# Antibody Fv variants against a DUF6883 domain-containing protein

The target is a DUF6883 domain-containing protein from the bacterium Leptonema; the sequence used may be only one domain of it. The binder is an antibody Fv, a heavy-chain and a light-chain variable domain.

Target sequence: MNSPAKLPYGDRARIDDSKITDYLLSLSHPVGSGKARFFLALGYDTESLKASLLSLAIAGEVVHHEVSPYGEKYVVDGTIVSPRSKEAYIRTVWIIDRGEKWPRLVTAHPQEAK

Starting binder sequence: VH: QVQLQESGPGLVKPSETLSLTCTVSGGSISYDYYHWGWIRQPPGKGLEWIGSIFHTGRAYYNPSLKSRVTISVDTSKNQFSLKMNSMTAADTAVYYCARESWLESALNEYTQYLAFDYWGQGTLVTVSS VL: QSALTQPPSVSGAPGQRVAISCTGSSANIGGGHAVHWYQQLPRTAPKLLIYGNSDRASGVPDRFSGSQSGTSASLVITGLQPEDEADYFCQSWDRSGGHNVFGTGTKVTVL

Co-folded model of the target and the binder:
Amino acid sequence: MNSPAKLPYGDRARIDDSKITDYLLSLSHPVGSGKARFFLALGYDTESLKASLLSLAIAGEVVHHEVSPYGEKYVVDGTIVSPRSKEAYIRTVWIIDRGEKWPRLVTAHPQEAK
Amino acid sequence: QVQLQESGPGLVKPSETLSLTCTVSGGSISYDYYHWGWIRQPPGKGLEWIGSIFHTGRAYYNPSLKSRVTISVDTSKNQFSLKMNSMTAADTAVYYCARESWLESALNEYTQYLAFDYWGQGTLVTVSS
Amino acid sequence: QSALTQPPSVSGAPGQRVAISCTGSSANIGGGHAVHWYQQLPRTAPKLLIYGNSDRASGVPDRFSGSQSGTSASLVITGLQPEDEADYFCQSWDRSGGHNVFGTGTKVTVL
Repeated sequence: MNSPAKLPYGDRARIDDSKITDYLLSLSHPVGSGKARFFLALGYDTESLKASLLSLAIAGEVVHHEVSPYGEKYVVDGTIVSPRSKEAYIRTVWIIDRGEKWPRLVTAHPQEAK
Repeated sequence: QVQLQESGPGLVKPSETLSLTCTVSGGSISYDYYHWGWIRQPPGKGLEWIGSIFHTGRAYYNPSLKSRVTISVDTSKNQFSLKMNSMTAADTAVYYCARESWLESALNEYTQYLAFDYWGQGTLVTVSS
Repeated sequence: QSALTQPPSVSGAPGQRVAISCTGSSANIGGGHAVHWYQQLPRTAPKLLIYGNSDRASGVPDRFSGSQSGTSASLVITGLQPEDEADYFCQSWDRSGGHNVFGTGTKVTVL
């Protein structure tokens, strides 16, 4: 399987605001609360986190690509600089749904750089 | 906690169209990390996936049923629906709606899996001649 | 086309170990598509038990375990309990048709 070096159409990537408010910055979400603690500790709010993850969709490296039941899944890693000027290495997961062209965010979390 | 509830007629005449609705409560149908599925089970038999839908209206169908199935979503009502044309006795089954979720692996932090993590209680649909 | 193949039934006494096989093809399990397992108690809806071959769903006791090798998967129940008497279904994705595929189902009987 040929994996691209960059997320296809990364400059057209989409993040629903509810992915940020109700998952990635939600301390009450059963799956996302640990991620919320991490991003909030870096000083993120909805707009700043969305901006950092969209920038990562463009600049980050594809480290894994696979076909999933409903589309093409891409794991994209890279460094972000938080509102408090701290660097963090972040793993993001994107999907291009079957029949669509633009990636959408599935999840994001801290990752140790290799 | 999310709950799913099927509604619709329990009896359908041969050649007519089945119409079922699944109402989602305790959570939003519009979150982009879920898909919403229909699965059926003939009495005493196994499970068959009919199809799934994403909140934008993008639907995915079992190829064996695709020609006569339409799944739709109404985000304003927090509902999704199934229409199945040309019903026959072979379509008699319990019809379930279910949520398909990206579930994170505790064993592999790189990996998420799509699985049906919440199911409705099911509704029996009988096709009588 | 077809369902994933499971034995129709298995049985064991309380405390014993039972295993349920799930056999697919290169288009599904053998193509690297994960296997999920569902428990269906009598007259109830299926409930997610194992996902991603081996991850337990929330609240599932550790006596349930899953594995995958080649074109097959296995669900193992150790320390069998009376409440484990149910039907068990495996499920994967089949790339040849682009669809979810369920197993034929296995009834576990506790003797």

Residues are numbered sequentially along each chain as shown, not by an antibody scheme. All structures and effects here are computed: each effect comes from a structure prediction model's view of the interface, and no experiment has confirmed any of them.

The target site is mixed. Helices supply S18, K19, Y23 and K35; strands supply K73, R91, V93, I95, R104 and V106; loops supply P69, Y70 and E100. Basic side chains thus sit among aliphatic and aromatic ones. In the starting model, heavy-chain D32 and E104 form salt bridges with target K19 and K35, and heavy-chain R58 pairs with target E100. Target Y70 is a hub, touched by heavy-chain H35, S52, Y60, E100 and L114 and by light-chain N100. Each variant below is built on the running best, which at first is this starting design.

## 1. Heavy-chain S30->Q/H35->N

Carrying heavy-chain S30->Q/H35->N, the binder is predicted to bind far worse than the running best, which stays unchanged. Both positions are in CDR-H1. S30 makes only slight contact with target D16, while H35 lies against target Y70. The model finds no reliable placement for the variant, so its new contacts cannot be read. One plausible factor is that asparagine lacks the ring that histidine offers to Y70, but the two mutations are not separated.

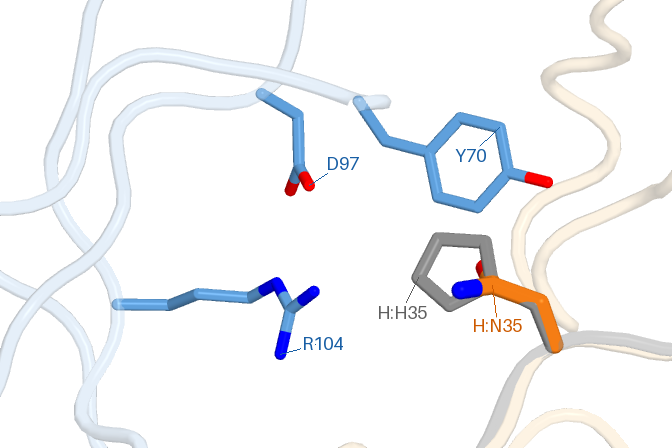
Heavy-chain H35->N, with the old side chain in gray, the new one in orange and target Y70, D97 and R104 in blue, laid onto the earlier design's pose. These views use one predicted model apiece and draw its polar contacts as dashes; the text counts only contacts that most of the models share.

## 2. Heavy-chain E104->Y/light-chain W93->F

Carrying heavy-chain E104->Y/light-chain W93->F, the binder is expected to attach to the target much less firmly, and the running best is kept. E104, in CDR-H3, forms a salt bridge with target K35; W93, in CDR-L3, packs against target P69. The variant has no dependable modelled pose. Tyrosine carries no charge to pair with the lysine, which may contribute to the loss, though the share of each mutation is unknown.

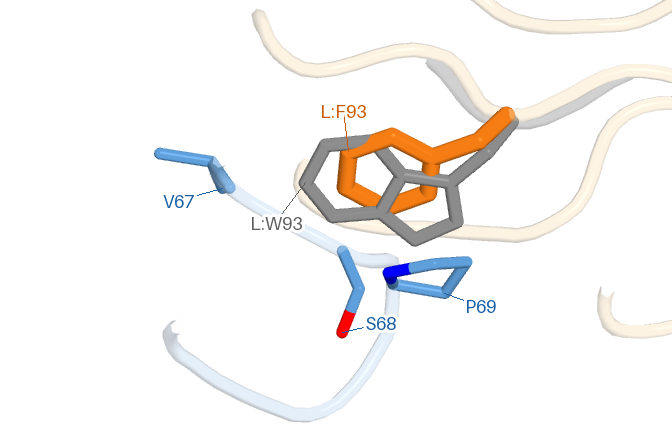
Light-chain W93->F beside target V67, S68 and P69, laid onto the earlier design's pose.

## 3. Heavy-chain Q112->E/light-chain G98->W

The heavy-chain Q112->E/light-chain G98->W mutations are predicted to compromise affinity for the target severely, so the running best stands. Q112, in CDR-H3, packs on target V93. G98, in CDR-L3, has no lasting target contact. The model cannot place the variant with confidence. Glutamate would put a charge beside an aliphatic valine, a possible penalty, but the much bulkier light-chain tryptophan could equally be responsible.

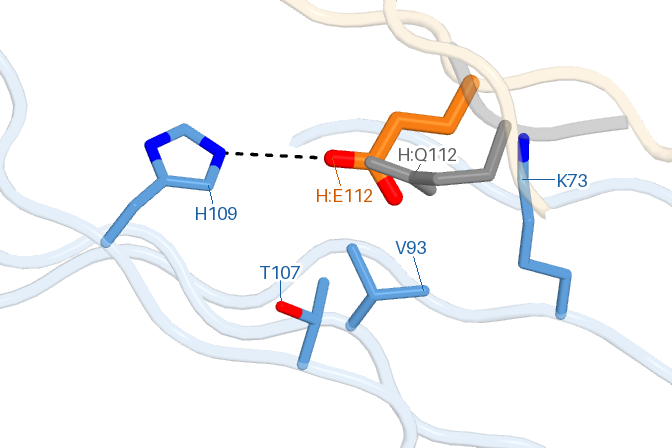
Heavy-chain Q112->E, with target K73, V93, T107 and H109.

## 4. Heavy-chain S30->V/Y60->V

Carrying heavy-chain S30->V/Y60->V, the binder is predicted to bind far worse than the running best, which carries on as before. S30 is the CDR-H1 residue with only a marginal contact to target D16. Y60, in CDR-H2, packs on target Y70. No trustworthy pose emerges for the variant. Valine cannot replace the aromatic surface of Y60, which may be part of the problem.

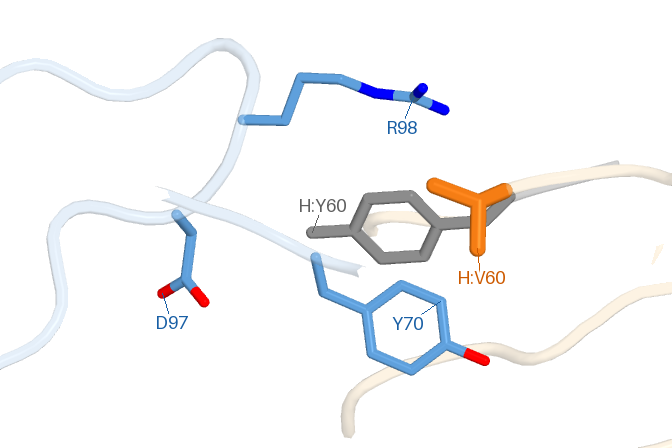
Heavy-chain Y60->V near target Y70, D97 and R98, laid onto the earlier design's pose.

## 5. Heavy-chain F54->D/E100->F

Carrying heavy-chain F54->D/E100->F, the binder is expected to hold the target far less firmly, and the running best does not change. F54, in CDR-H2, packs on target R104; E100, in CDR-H3, both packs on and hydrogen-bonds to target Y70. The variant's placement is too uncertain to show what replaces these contacts. Phenylalanine at 100 has no polar group to keep that hydrogen bond, a likely but unisolated cost.

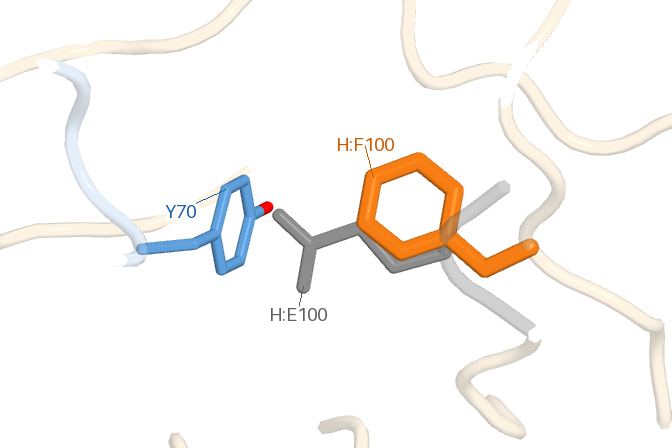
Heavy-chain E100->F facing target Y70.

## 6. Heavy-chain S30->N/Y60->V

The heavy-chain S30->N/Y60->V mutations are predicted to compromise affinity for the target by a large margin; the running best remains in place. This variant repeats Y60->V with a polar residue at position 30 instead of valine. Again the model gives no reliable pose. Losing the tyrosine ring against target Y70 fits both results, yet S30 changes each time too, so Y60->V is a suspect rather than a proven cause.

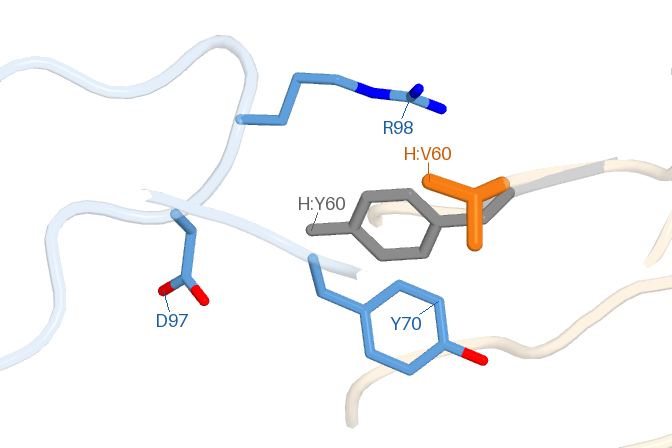
Heavy-chain Y60->V from this variant with target Y70, D97 and R98, laid onto the earlier design's pose.

## 7. Heavy-chain F54->W/light-chain N100->E

Carrying heavy-chain F54->W/light-chain N100->E, the binder is predicted to bind far worse than the running best, which is retained. F54 packs on target R104, and light-chain N100, in CDR-L3, hydrogen-bonds to target Y70. The variant has no settled pose. Tryptophan is still aromatic and glutamate can still hydrogen-bond, so the old contacts alone do not explain the size of the drop.

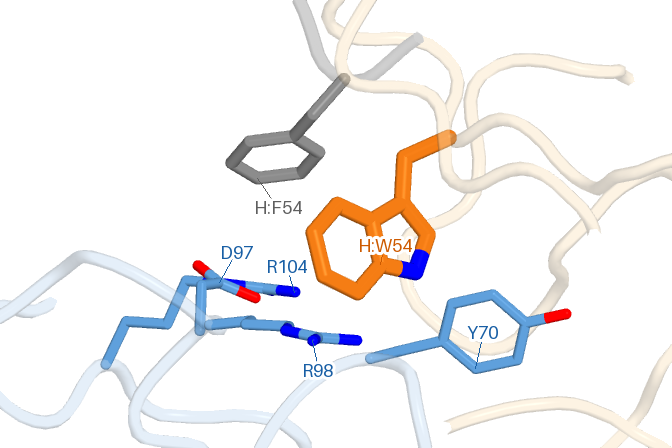
Heavy-chain F54->W, with target Y70, D97, R98 and R104.

## 8. Heavy-chain R58->Y/E100->L

Carrying heavy-chain R58->Y/E100->L, the binder is expected to attach to the target much less firmly, leaving the running best as it is. R58, in CDR-H2, forms a salt bridge with target E100. The binder's own E100, in CDR-H3, hydrogen-bonds to target Y70. No firm pose is available for the variant. Both replacements are uncharged and leucine is also nonpolar, so the loss of these polar partnerships probably matters, in unknown proportions.

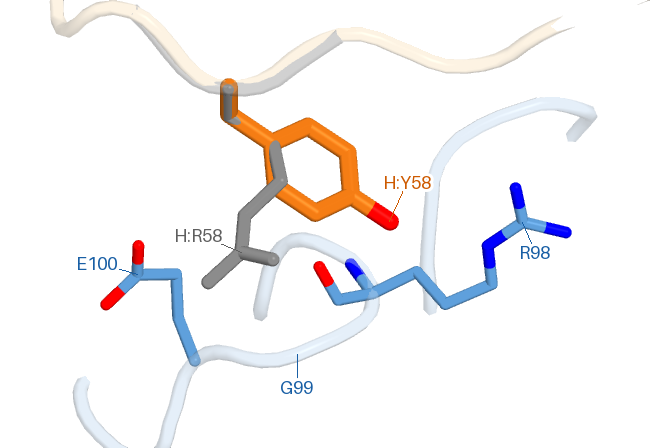
Heavy-chain R58->Y beside target R98, G99 and E100, laid onto the earlier design's pose.

## 9. Heavy-chain W102->F/light-chain W93->F

The heavy-chain W102->F/light-chain W93->F mutations are predicted to compromise affinity for the target, plainly though not drastically, and the running best is kept. W102, in CDR-H3, packs on target K73, I95 and V106; light-chain W93 packs on target P69. The model's placement of the variant is unreliable. Phenylalanine keeps an aromatic ring but offers less surface, which may explain a loss at either position.

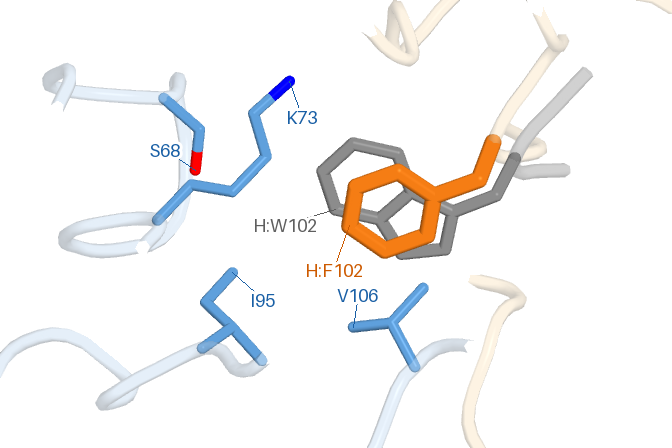
Heavy-chain W102->F among target S68, K73, I95 and V106.

## 10. Heavy-chain Y33->W/H35->Y

Carrying heavy-chain Y33->W/H35->Y, the binder is predicted to bind far worse than the running best, which is still the starting design. Y33, in CDR-H1, packs on target K19 and Y23 and hydrogen-bonds to target H29; H35 packs on target Y70. The variant's pose is not dependable. Both new side chains are larger than the old ones, so crowding is possible, but the contacts cannot confirm it.

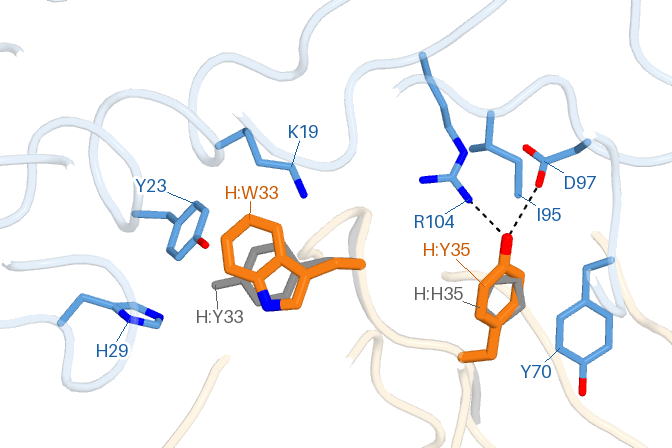
Heavy-chain Y33->W and H35->Y, with target K19, Y23, H29, Y70, I95, D97 and R104.

## 11. Heavy-chain Y33->N/light-chain H33->F

Carrying heavy-chain Y33->N/light-chain H33->F, the binder is expected to attach to the target far more firmly, and it becomes the running best. Heavy-chain N33 gives up the tyrosine's packing on target K19 and Y23 and its bond to H29. In return, its side chain hydrogen-bonds to target K19 and to the backbone of target V106. Light-chain H33, in CDR-L1, had no steady contact; F33 packs on target V67 and S68. Heavy-chain E104 also gains a hydrogen bond to target T107, although D32 now sits near the like-charged target D16. The compact polar asparagine seems to suit its spot, but light-chain F33 may share the credit.

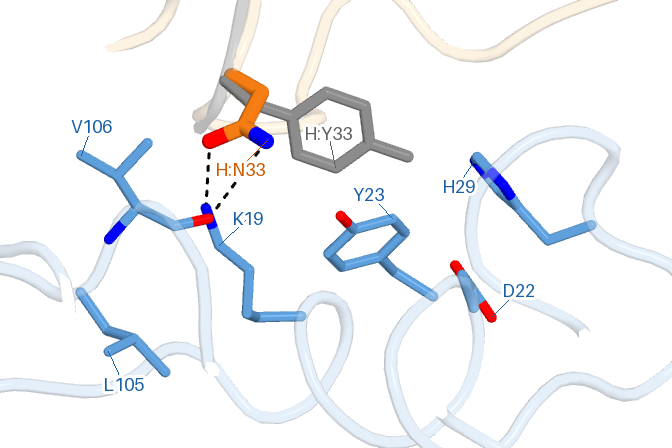
Heavy-chain Y33->N, with target K19, D22, Y23, H29, L105 and V106.

## 12. Heavy-chain H35->Y/light-chain R95->D

The heavy-chain H35->Y/light-chain R95->D mutations are predicted to boost affinity for the target, a plain gain, and this variant becomes the running best. Heavy-chain Y35 still packs on target Y70, and now also packs on target D97 and hydrogen-bonds to D97 and R104. Nearby, heavy-chain Y60 gains a hydrogen bond to the backbone of target R98, while Q112 loses one to target K73. Light-chain R95 had no steady contact, and D95 only grazes target V67. Tyrosine's pairing of ring and hydroxyl is the likelier source of the gain. The same mutation was in a losing variant beside W33, so its effect may depend on its neighbor.

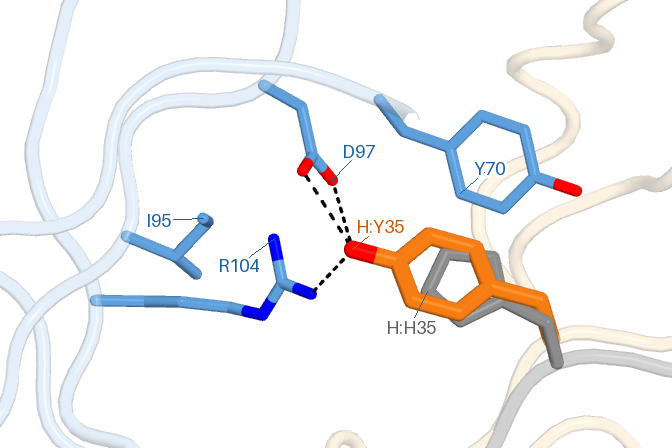
Heavy-chain H35->Y, with target Y70, I95, D97 and R104.

## 13. Heavy-chain N33->Y/A106->S

Carrying heavy-chain N33->Y/A106->S, the binder is predicted to bind far worse than the running best, which is kept. Position 33 returns to its original tyrosine, which packs on target Y23 and V106 but loses asparagine's hydrogen bonds to K19 and the V106 backbone. Heavy-chain Y35 also stops packing on target D97, and Y60 loses its bond to the R98 backbone. New contacts, including a salt bridge from heavy-chain E109 to target R91, do not make up for this. Position 106, in CDR-H3, has no steady target contact before or after, so the lost polar contacts of N33 are the more likely cause.

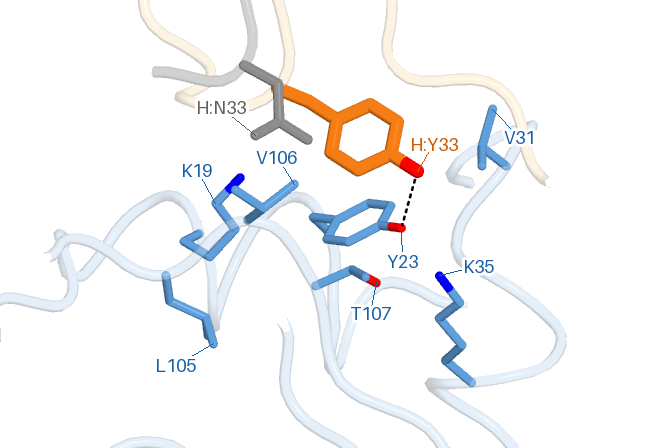
Heavy-chain N33->Y, with target K19, Y23, V31, K35, L105, V106 and T107.

## 14. Heavy-chain N33->Y/R58->K

Carrying heavy-chain N33->Y/R58->K, the binder is expected to grip the target much less firmly, so the running best stands. Y33 packs on target Y23 and V31, again without asparagine's hydrogen bonds. K58 keeps the salt bridge with target E100 but loses arginine's packing on target G99 and its hydrogen bond to the G99 backbone. Keeping the positive charge at 58 is evidently not enough to rescue the variant, though the blame cannot be divided between the two mutations.

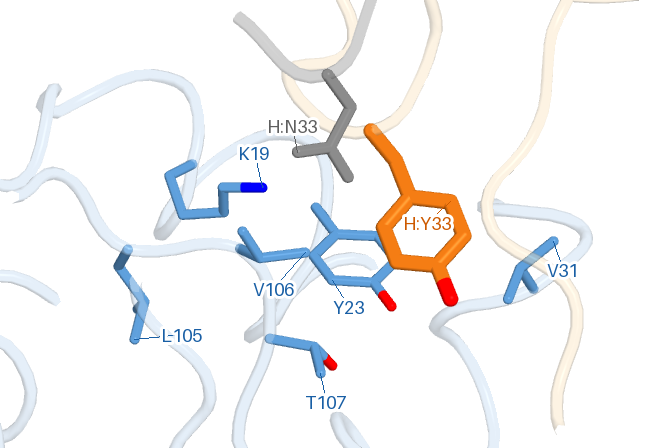
Heavy-chain N33->Y from this variant, with target K19, Y23, V31, L105, V106 and T107.

## 15. Heavy-chain N33->Y/H55->S

The heavy-chain N33->Y/H55->S mutations are predicted to compromise affinity for the target heavily, and the running best is unchanged. H55, in CDR-H2, has no steady target contact, whereas N33 hydrogen-bonds to target K19 and the V106 backbone. This time the model offers no reliable pose. As in the two variants before it, exchanging the small polar asparagine for a bulky tyrosine is the probable weakness.

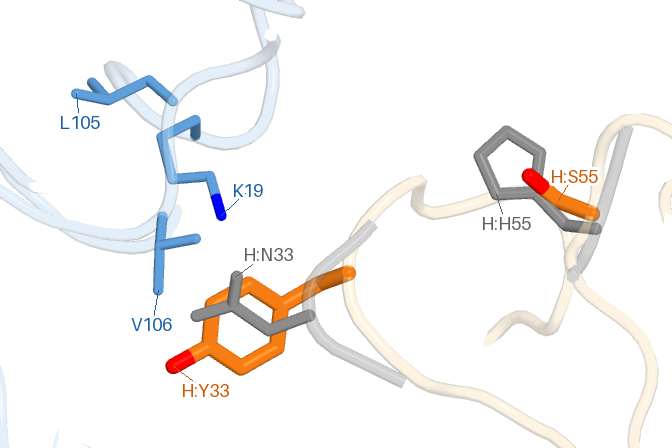
Heavy-chain N33->Y and H55->S, with target K19, L105 and V106, laid onto the earlier design's pose.

## 16. Heavy-chain F54->E/light-chain N100->L

Carrying heavy-chain F54->E/light-chain N100->L, the binder is predicted to bind far worse than the running best, which is retained. Heavy-chain E54 gains a salt bridge with target R104 in place of phenylalanine's packing. Light-chain L100 packs on target P69 but loses asparagine's hydrogen bond to Y70. The whole pose shifts: heavy-chain D32 loses its contacts with R104, and N33 its bond to the V106 backbone. The new charge pair apparently does not repay these wider losses, and either mutation could have set off the shift.

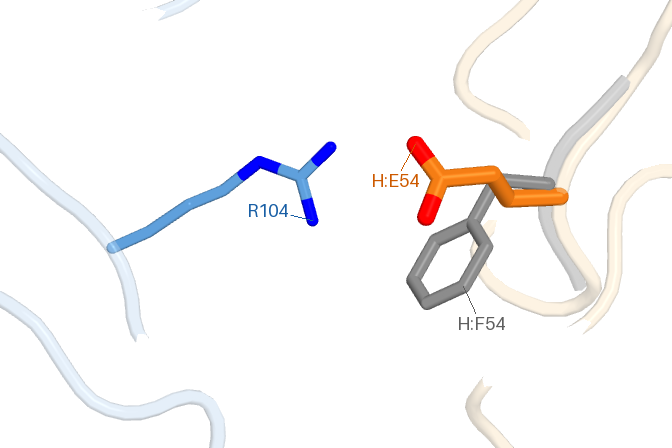
Heavy-chain F54->E at target R104, with the old binder laid onto the new pose.

## The overall best design

The best design is the variant carrying heavy-chain Y33->N/H35->Y and light-chain H33->F/R95->D. It is predicted to bind far better than the starting design, with a confidently modelled interface.

Final binder sequence: VH: QVQLQESGPGLVKPSETLSLTCTVSGGSISYDNYYWGWIRQPPGKGLEWIGSIFHTGRAYYNPSLKSRVTISVDTSKNQFSLKMNSMTAADTAVYYCARESWLESALNEYTQYLAFDYWGQGTLVTVSS VL: QSALTQPPSVSGAPGQRVAISCTGSSANIGGGFAVHWYQQLPRTAPKLLIYGNSDRASGVPDRFSGSQSGTSASLVITGLQPEDEADYFCQSWDDSGGHNVFGTGTKVTVL

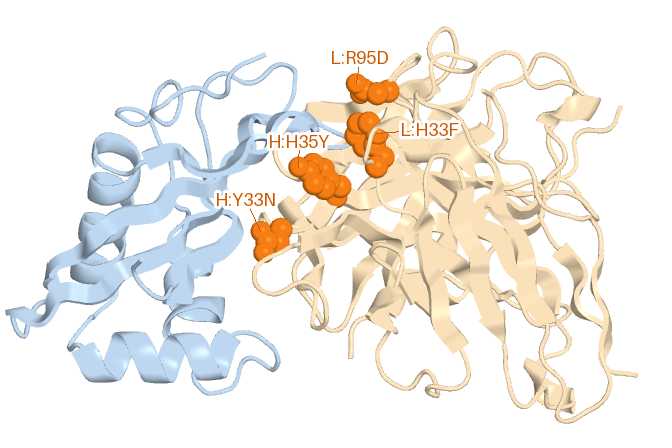
The whole final complex, with the target in pale blue, the binder in pale orange and the side chains that differ from the start as orange spheres.

## What this target wants from a binder

The predictions favor a small polar side chain at heavy-chain 33, where asparagine reaches target K19 and the V106 backbone. Every return to tyrosine fares far worse, though always alongside a second mutation. At heavy-chain 35, tyrosine suits target Y70, D97 and R104 once asparagine is at 33; beside tryptophan it does not help.

Charge should match the target's own. Heavy-chain D32 and E104 answer the lysines K19 and K35, and R58 answers target E100. Lysine at 58 keeps that charge but not arginine's contacts with G99. Around target Y70, the predictions favor keeping heavy-chain Y60 for its ring, and heavy-chain E100 and light-chain N100 for their hydrogen bonds. Large aromatics suit heavy-chain W102, over target K73, I95 and V106, and light-chain W93, against P69. Phenylalanine at heavy-chain 54 outlasts aspartate, glutamate and tryptophan, so neither added charge nor extra bulk looks promising there.

The main things to avoid are bulk at heavy-chain 33, nonpolar replacements at heavy-chain 100 and loss of the ring at heavy-chain 60. Most of these lessons come from paired mutations, so they are leanings rather than rules. Light-chain F33 and D95 arrived with winning partners, and their own value remains untested.